A binder at this site has to cover greasy side chains without stranding the charged ones beside them. The surface belongs to UPF0250 protein ENN01_01685 from Halothiobacillus, and it mixes methionines, leucines and aromatic rings with lysines and acids across strands, helices and loops. The binder is a 126-residue nanobody. All structures and binding outcomes here come from computational prediction, not from measurement.

Target sequence: MTHSLPTCPLEGSDRKKLLTFPCLFPVKIMGKATETFEAQIRALVHEHVPGLTEEDFVVRASAKGSYLAITVKFEAQSQEQLDALYMALTSHPDVEMCL

Starting nanobody: DVQLVESGGGLVQAGGSLRVSCAASGRTSSLRTMGWFRQAPGKEREFVAAISLKFGETYYADSVKGRFTISRDSAKNTVYLQMNSLKPEDTAVYYCAASKSKTALRPFTDSYYDYWGQGTQVTVSS

In silico complex, binder last:
């Protein structure tokens, strides 16, 4: 039996509310398009979010090709999980911004 | 170290348009996000719009989607808020805000922003 998860409120009318877990969380990571960036980000996300596959990641290059945007949706279990993930991602020297 | 100066506020009739600007000066190289908040008399300050300066990602309050457009100068020191189809309930002091944060999880909250402007009055008459 499969149940829909509510999307975590990141935009729109629900932005003042505390997150209720579990929820479906889309994280977007933008950073320098080095040869190793995508692999390093995938590794960091996998360390914090079990059960993801390659299909869960969407990777797009910027118009000039100097930056990558990596999007992953996952079932977030707690604020502690999200905080740890964002701390790891923003500590990476090639990450410019996480959404 | 960073100063934000709004301009372009004024009086406009309902249905009209107005463009406000925010110029950032000082140590602006660390800024990653700029945005707009507004506060009407007797109400809490509320989020209006934000834009990431390097990537151009935009964020809007539901109440302004489709009517307001945030944009940035290519030099990344000035942001604009184009306000169309204005309503009396858009009347407020509009504040520019800027953040150094690498994360935009909460671009909608006051605590996300490190720097604030003095505000510019927008009045929409019926």
């Amino acid at each position: 039996m499969t149940h829909s998860l509510p999307t975590c409120p990141l935009e729109g009318s629900d932005r003042k509310k505390l997150l209720t877990f579990p929820c479906l969380f889309p994280v977007k990571i933008m950073g320098k398009a080095t040869e190793t960036f995508e692999a390093q980000i995938r590794a960091l996300v996998h360390e914090h979010v079990p059960g993801l596959t390659e299909e869960d990641f969407v990777v797009r290059a910027s118009a000039k090709g100097s930056y990558l945007a990596i999007t992953v949706k996952f079932e977030a279990q707690s604020q502690e999980q999200l905080d740890a993930l964002y701390m790891a991602l923003t500590s990476h020297p090639d990450v410019e911004m996480c959404l | 170290d960073v100063q934000l100066v709004e301009s372009g506020g004024g009086l406009v009739q309902a249905g009209g348009s107005l463009r406000v600007s925010c110029a950032a000066s000082g140590r602006t190289s660390s800024l990653r996000t700029m945005g707009w908040f507004r506060q009407a008399p007797g109400k809490e300050r509320e989020f209006v719009a934000a834009i990431s300066l390097k990537f151009g990602e935009t964020y809007y309050a539901d109440s302004v989607k489709g009517r307001f457009t945030i944009s940035r100068d290519s030099a990344k020191n000035t942001v604009y808020l184009q306000m169309n189809s204005l309503k009396p309930e858009d009347t407020a002091v509009y504040y520019c805000a800027a953040s150094k944060s690498k994360t935009a999880l909460r671009p909608f909250t006051d605590s996300y922003y490190d720097y604030w402007g003095q505000g510019t009055q927008v009045t929409v008459s019926s």

Numbering runs sequentially along each chain, without an antibody scheme, and every substitution is in the nanobody. At the start, Arg32 in CDR1 forms a salt bridge with the target's Glu96, while Phe55 in CDR2 lies against the target's Met30, Tyr67 and Glu96. In CDR3, Lys102 and Ala104 pair backbone to backbone with the target's Cys98, a strand residue.

Against the target, the R32F, Y59N, L105M mutant is predicted to perform worse than the starting design. Arg32 loses the charge and donors it offers the side chain and backbone of the target's Glu96. Tyr59 in CDR2 is peripheral, while Leu105 in CDR3 rests against the target's Phe25 and Tyr86. The mutant has no reliable placement, so the missing salt bridge is only a suspect.

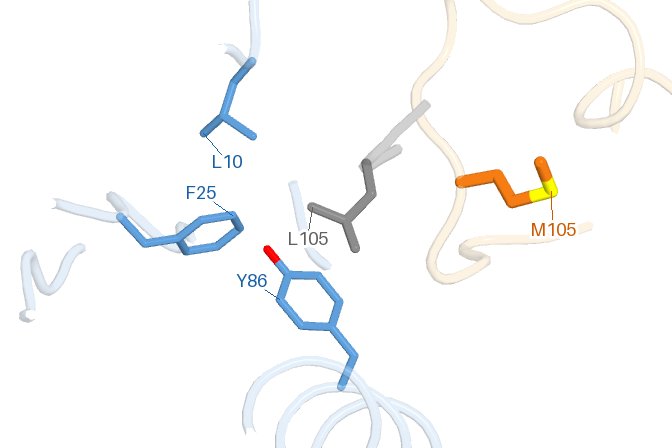
L105M laid onto the earlier pose near target Leu10, Phe25 and Tyr86, with the old side chain gray, the new one orange and target residues blue. These views use one predicted model apiece and draw its polar contacts as dashes; a bond that most other predictions lack is treated as absent in the text.

For K102Q with F108W, the predicted binding verdict is unfavorable. Lys102 hydrogen-bonds to the backbone of the target's Thr90 and Val95, and glutamine is shorter and uncharged. Phe108, also in CDR3, sits against the target's Leu10, Glu11 and Arg15, and tryptophan needs more room. The new contacts are uncertain, and the two effects cannot be separated.

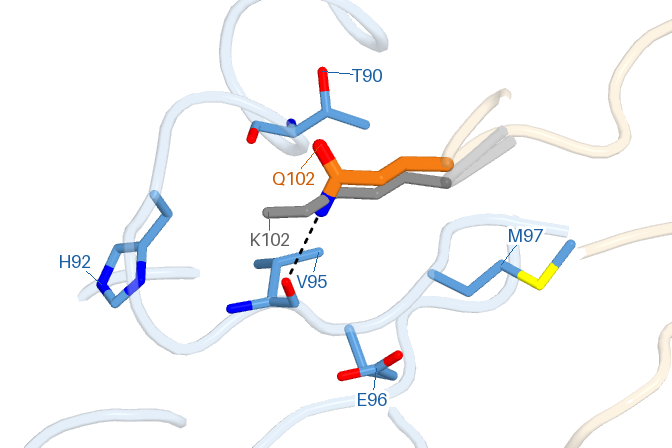
K102Q beside target Thr90, His92 and Val95.

With S101I, K102T and Y112S in CDR3, predicted binding drops sharply. Ser101 and Tyr112 only graze the target's Met97, whereas Lys102 supplies hydrogen bonds that threonine is probably too short to reproduce. Adjacent beta-branched residues could also distort the loop, though no trustworthy pose is available to check either idea.

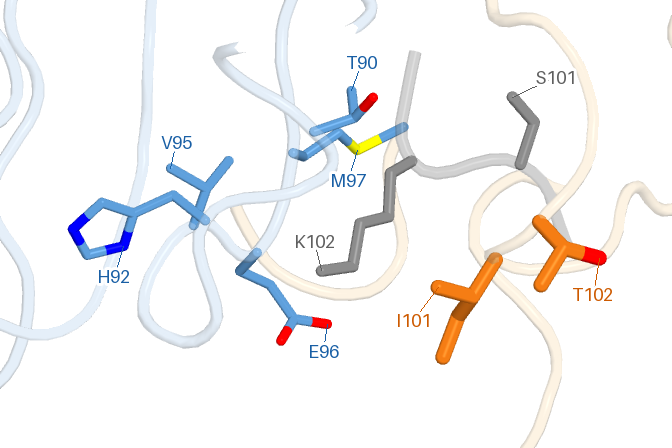
K102T and S101I laid onto the earlier pose near target Thr90, Val95 and Met97.

The combination E57L, A104G, F108G is predicted to be binding-neutral, although the nanobody shifts. Glu57 in CDR2 has a salt bridge with the target's Lys28 and touches Leu99; leucine instead meets the target's Met30, Tyr67 and Glu96. Gly104 trades the pairing with target Cys98 for a backbone hydrogen bond to Thr90, and Gly108 gives up nearly all the ring's contacts. Arg32 lets go of the target's Glu96, and the nanobody's Ser52 hydrogen-bonds to it instead. New contacts apparently offset the lost ones, and the starting design stays.

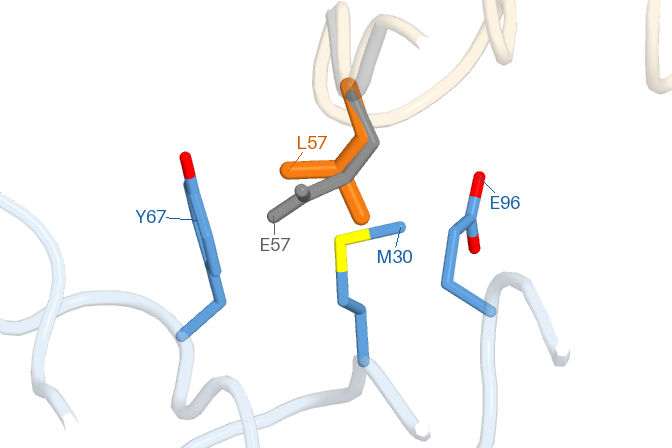
E57L near target Met30, Tyr67 and Glu96, with the old binder laid onto the new pose.

The T33S mutant is expected to perform on par with the starting design. This CDR1 position just brushes the target's Met97 with either side chain, so the methyl group seems to add little. Threonine is retained.

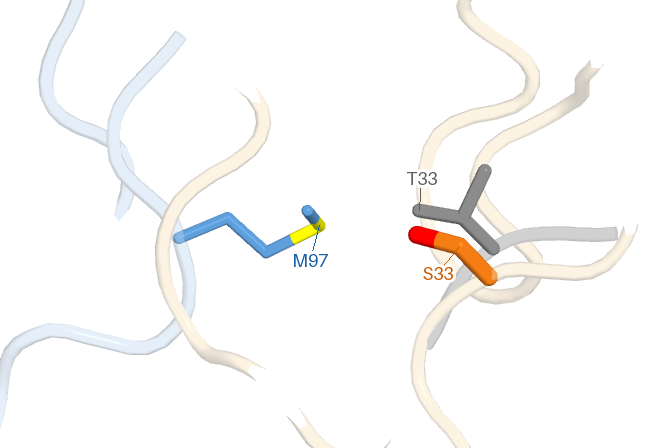
T33S next to target Met97.

For F55Y alone, the computed verdict is unfavorable. The only addition is a hydroxyl on the ring that contacts the target's Met30, Tyr67 and Glu96. It may crowd that patch or shed water without finding a partner, but the mutant's position is too uncertain to tell.

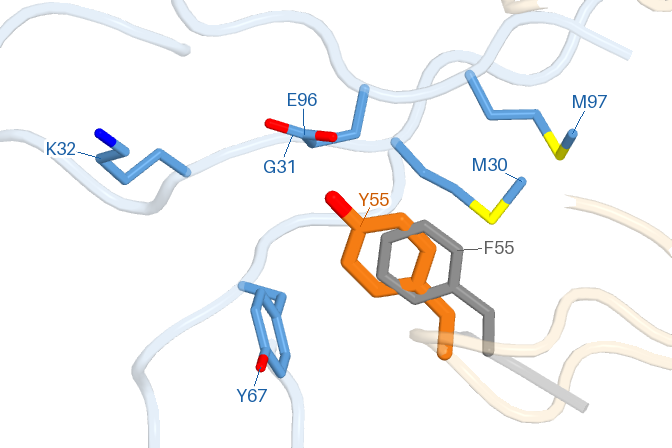
F55Y among target Met30, Tyr67, Glu96 and Met97.

With F55S and Y59F, predicted binding falls a long way. Serine removes the ring that covers the target's Met30 and Tyr67, while Tyr59, only lightly in touch with the target's Glu11 and Leu99, loses a hydroxyl. The missing ring is the likelier cause, though no dependable pose emerges.

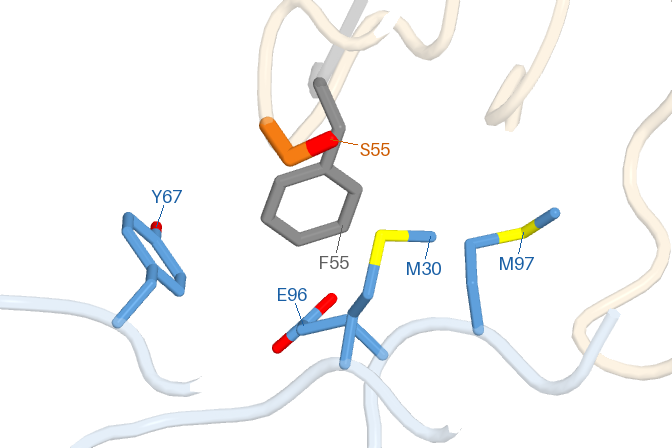
F55S facing target Met30, Tyr67 and Glu96.

P107Y with F108W is a predicted gain for binding. Pro107 in CDR3 has no lasting target contact, and tyrosine only skims the target's Leu10 and Glu11. Trp108 is modelled here just grazing the target's Ser13, in place of phenylalanine's firmer contacts. These contacts do not explain the gain; removing proline may let the loop settle differently. This mutant becomes the best design so far.

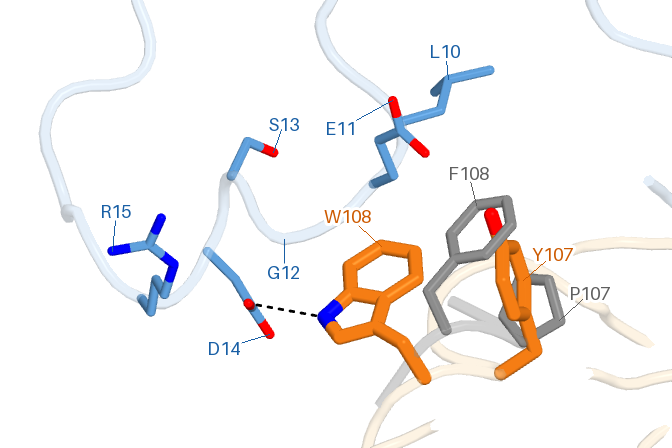
F108W and P107Y along the target stretch from Leu10 to Arg15.

The F55Y, L105K, Y107N mutant is predicted to perform worse than the best design so far. Tyr55 keeps the target's Met30, Glu96 and Met97 but loses Tyr67. Lys105 gains a salt bridge with the target's Asp83 and still meets Tyr86, but leaves Phe25, and Asn107 has no stable contact. The new charge pair does not rescue the set, which includes a substitution already unfavorable alone.

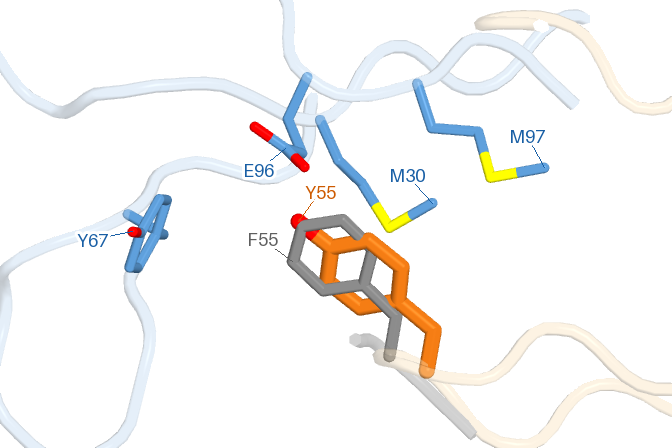
F55Y with target Met30, Tyr67, Glu96 and Met97.

For S52T in CDR2, the predicted verdict is favorable. Both side chains sit against the target's Met97, and threonine's extra methyl plausibly fits more snugly against that nonpolar neighbor. The gain comes even though the nanobody's Lys102 loses a hydrogen bond to the backbone of target His92. Thr52 is carried forward along with Tyr107 and Trp108.

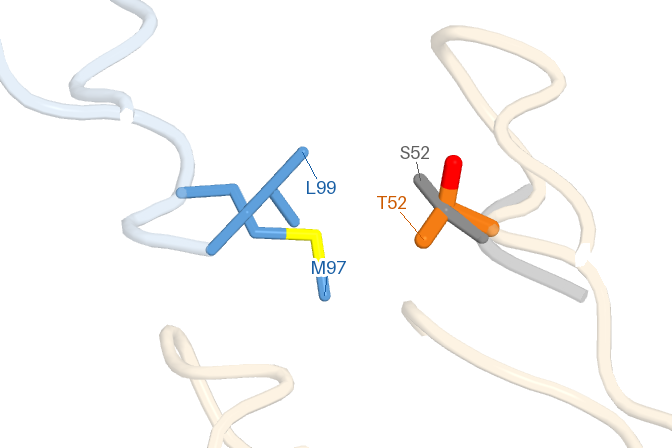
S52T beside target Met97 and Leu99.

With T52F, predicted binding goes down. The ring keeps the target's Met97 and also reaches Leu99, but the nanobody's Glu57 loses its own contact with that leucine. Taken together, serine, threonine and phenylalanine suggest a space with room for a methyl, where a ring crowds its neighbors. Thr52 stays.

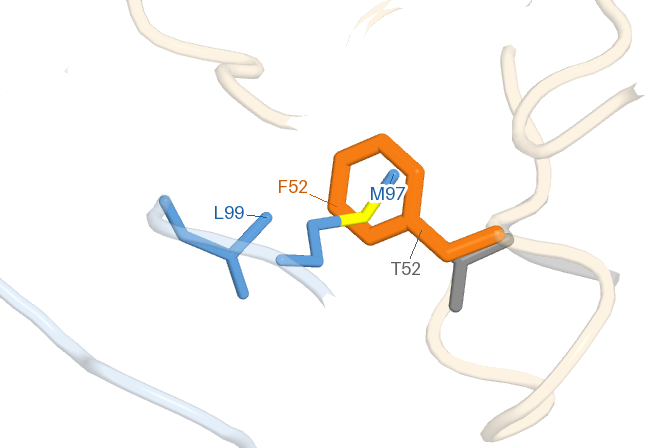
T52F beside target Met97 and Leu99.

The combination R32L, F55L, R106S is a large predicted loss for binding. Leu32 still touches the target's Met97 but has neither the salt bridge nor the hydrogen bond to Glu96. Leu55 keeps the target's Met30 and picks up Ser62, while leaving Tyr67 and Glu96. Position 106 in CDR3 has no consistent contact before or after. Weakening CDR1 and CDR2 together around the target's Glu96 is a plausible cause.

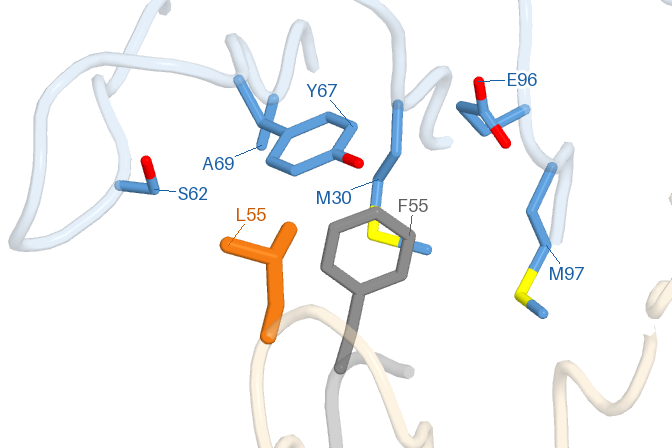
F55L near target Met30, Ser62, Tyr67 and Glu96.

The R32S mutant is expected to perform worse than the best design so far, and it isolates the arginine. Serine retains contact with the target's Met97 but loses both polar links to Glu96. The nanobody's Lys54 forms a replacement salt bridge, which apparently falls short. In this pose, arginine's ability to engage both the carboxylate and the backbone seems to matter.

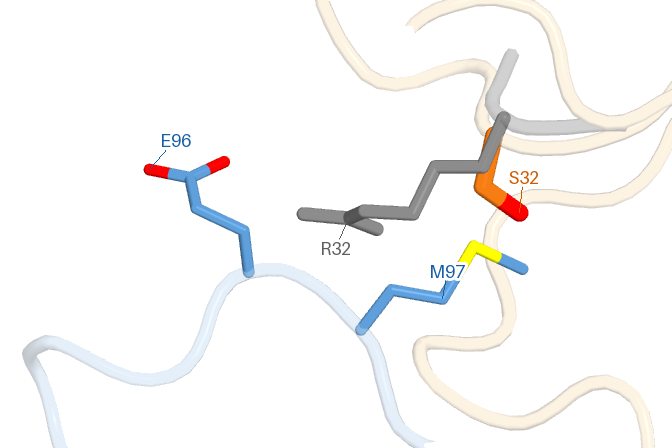
R32S with target Glu96 and Met97.

For L105I, the computed verdict is neutral. Isoleucine holds on to the target's Tyr86 but no longer reaches Phe25. That loss has little apparent cost when the side chain remains aliphatic and similar in size. Leu105 is kept.

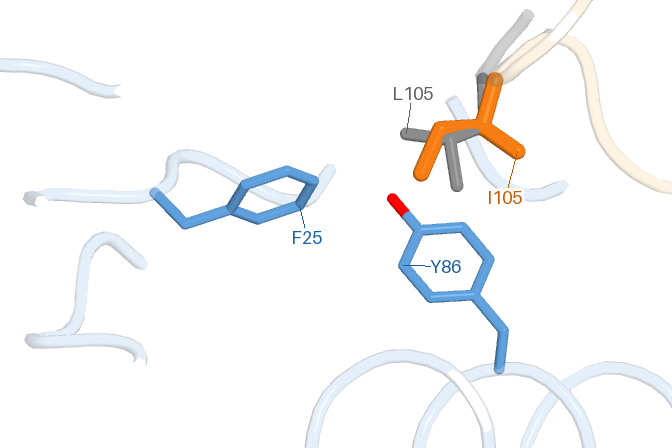
L105I next to target Phe25 and Tyr86.

With E57F, T103S and W108F, predicted binding goes up. Phe57 gives up the salt bridge with the target's Lys28 and lies against Lys28, Met30 and Leu99, a surface that suits a ring because much of lysine's side chain is hydrocarbon. In CDR3, Ser103 exchanges threonine's contact with the target's Tyr86 for light touches on Tyr86, Thr90, Met97 and Cys98. Trp108, by now against the target's Leu10 and Gly12, reverts to a phenylalanine that meets Arg15 and Lys16. Wider nonpolar coverage may explain the gain, but no substitution can be credited alone. All three are carried forward.

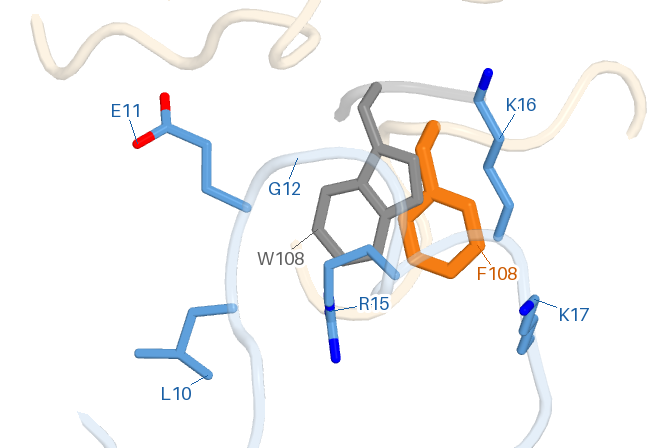
W108F near target Leu10, Gly12, Arg15 and Lys16.

The combination F57Y, K102Y, L105Y is a large predicted loss for binding. Tyr57 loses the target's Lys28. Tyr102 preserves the pairing with the target's Cys98 but drops lysine's hydrogen bonds to the backbone of His92 and Val95. Tyr105 gains a hydrogen bond to the target's Asp83 while losing Phe25 and a backbone hydrogen bond to Arg15. Arg32 also disengages from the target's Glu96, so the disruption appears to spread beyond the substituted positions.

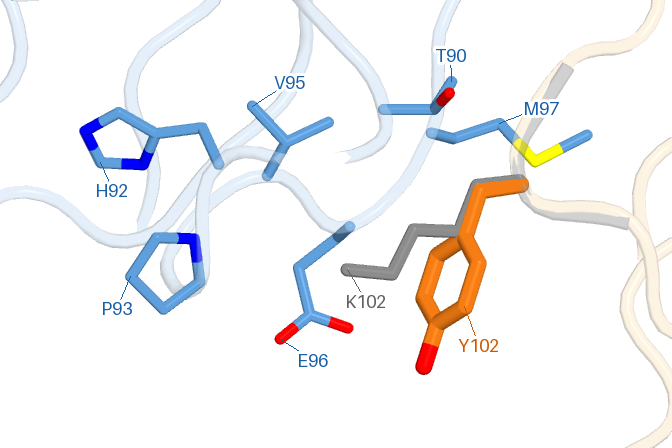
K102Y among target Thr90, His92, Val95 and Glu96.

The S103Y, R106N mutant is predicted to perform far worse than the best design so far. Tyr103 puts a large ring against the target's Tyr86 in place of serine's light contacts. Arg106, which in this background forms a salt bridge with the target's Asp83, becomes an asparagine with no steady partner. Farther away, the nanobody's Lys65 and Tyr107 lose their links to the target's Glu11 and Leu10. Crowding, the lost charge or both could be responsible.

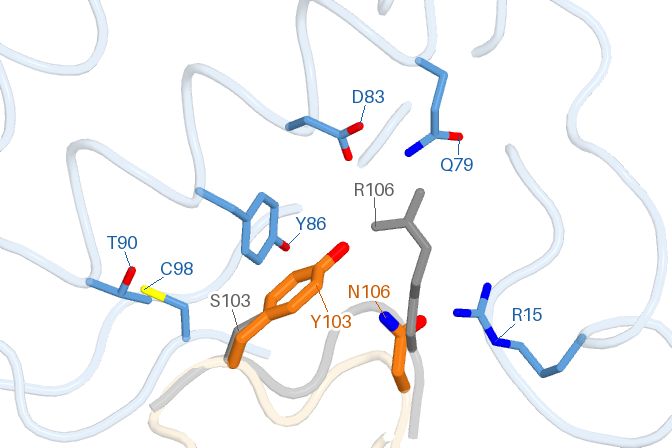
S103Y and R106N near target Asp83, Tyr86 and Thr90.

The best design overall carries S52T, E57F, T103S and P107Y, with position 108 back at phenylalanine. It is predicted to bind far better than the start, and its interface is modelled with confidence.

Final nanobody: DVQLVESGGGLVQAGGSLRVSCAASGRTSSLRTMGWFRQAPGKEREFVAAITLKFGFTYYADSVKGRFTISRDSAKNTVYLQMNSLKPEDTAVYYCAASKSKSALRYFTDSYYDYWGQGTQVTVSS

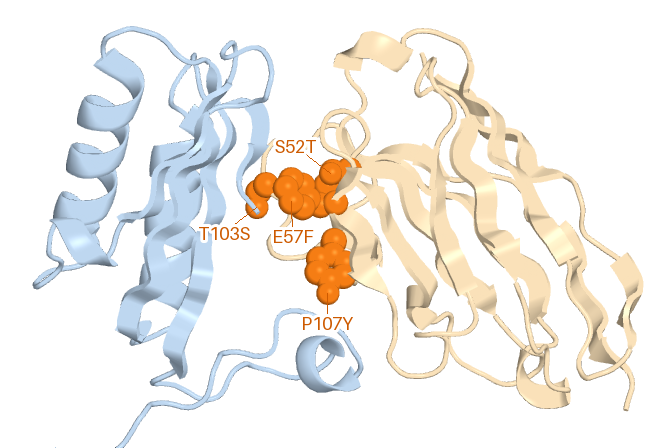
The whole final complex, with the target pale blue, the binder pale orange and side chains that differ from the start as orange spheres.

The predictions favor a binder organized around the target's Glu96 to Leu99 segment. Arg32 engages the target's Glu96, and a compact Thr52 fits against Met97. Lys102 and Ala104 pair with the backbone of the target's Cys98, and that lysine also donates hydrogen bonds to the backbone of target His92 and Val95. Phenylalanines at nanobody positions 55 and 57 cover the target's Lys28, Met30, Tyr67 and Leu99, and leucine or isoleucine at 105 suits the target's Tyr86. Around this core, Arg106 meets target Asp83, Tyr107 and Phe108 meet target Leu10, Arg15 and Lys16, and framework residues Tyr60, Asp62 and Lys65 hold target Glu11 to Ser13, though none of these outer contacts is tested alone.

The clearest things to avoid, each predicted to weaken binding by itself, are shortening Arg32 to serine, adding a hydroxyl to Phe55 and putting a ring at position 52. Replacing Lys102, putting lysine or tyrosine at 105, and enlarging 103 while removing Arg106 also accompany predicted losses, but only in combinations, so those cautions are less certain.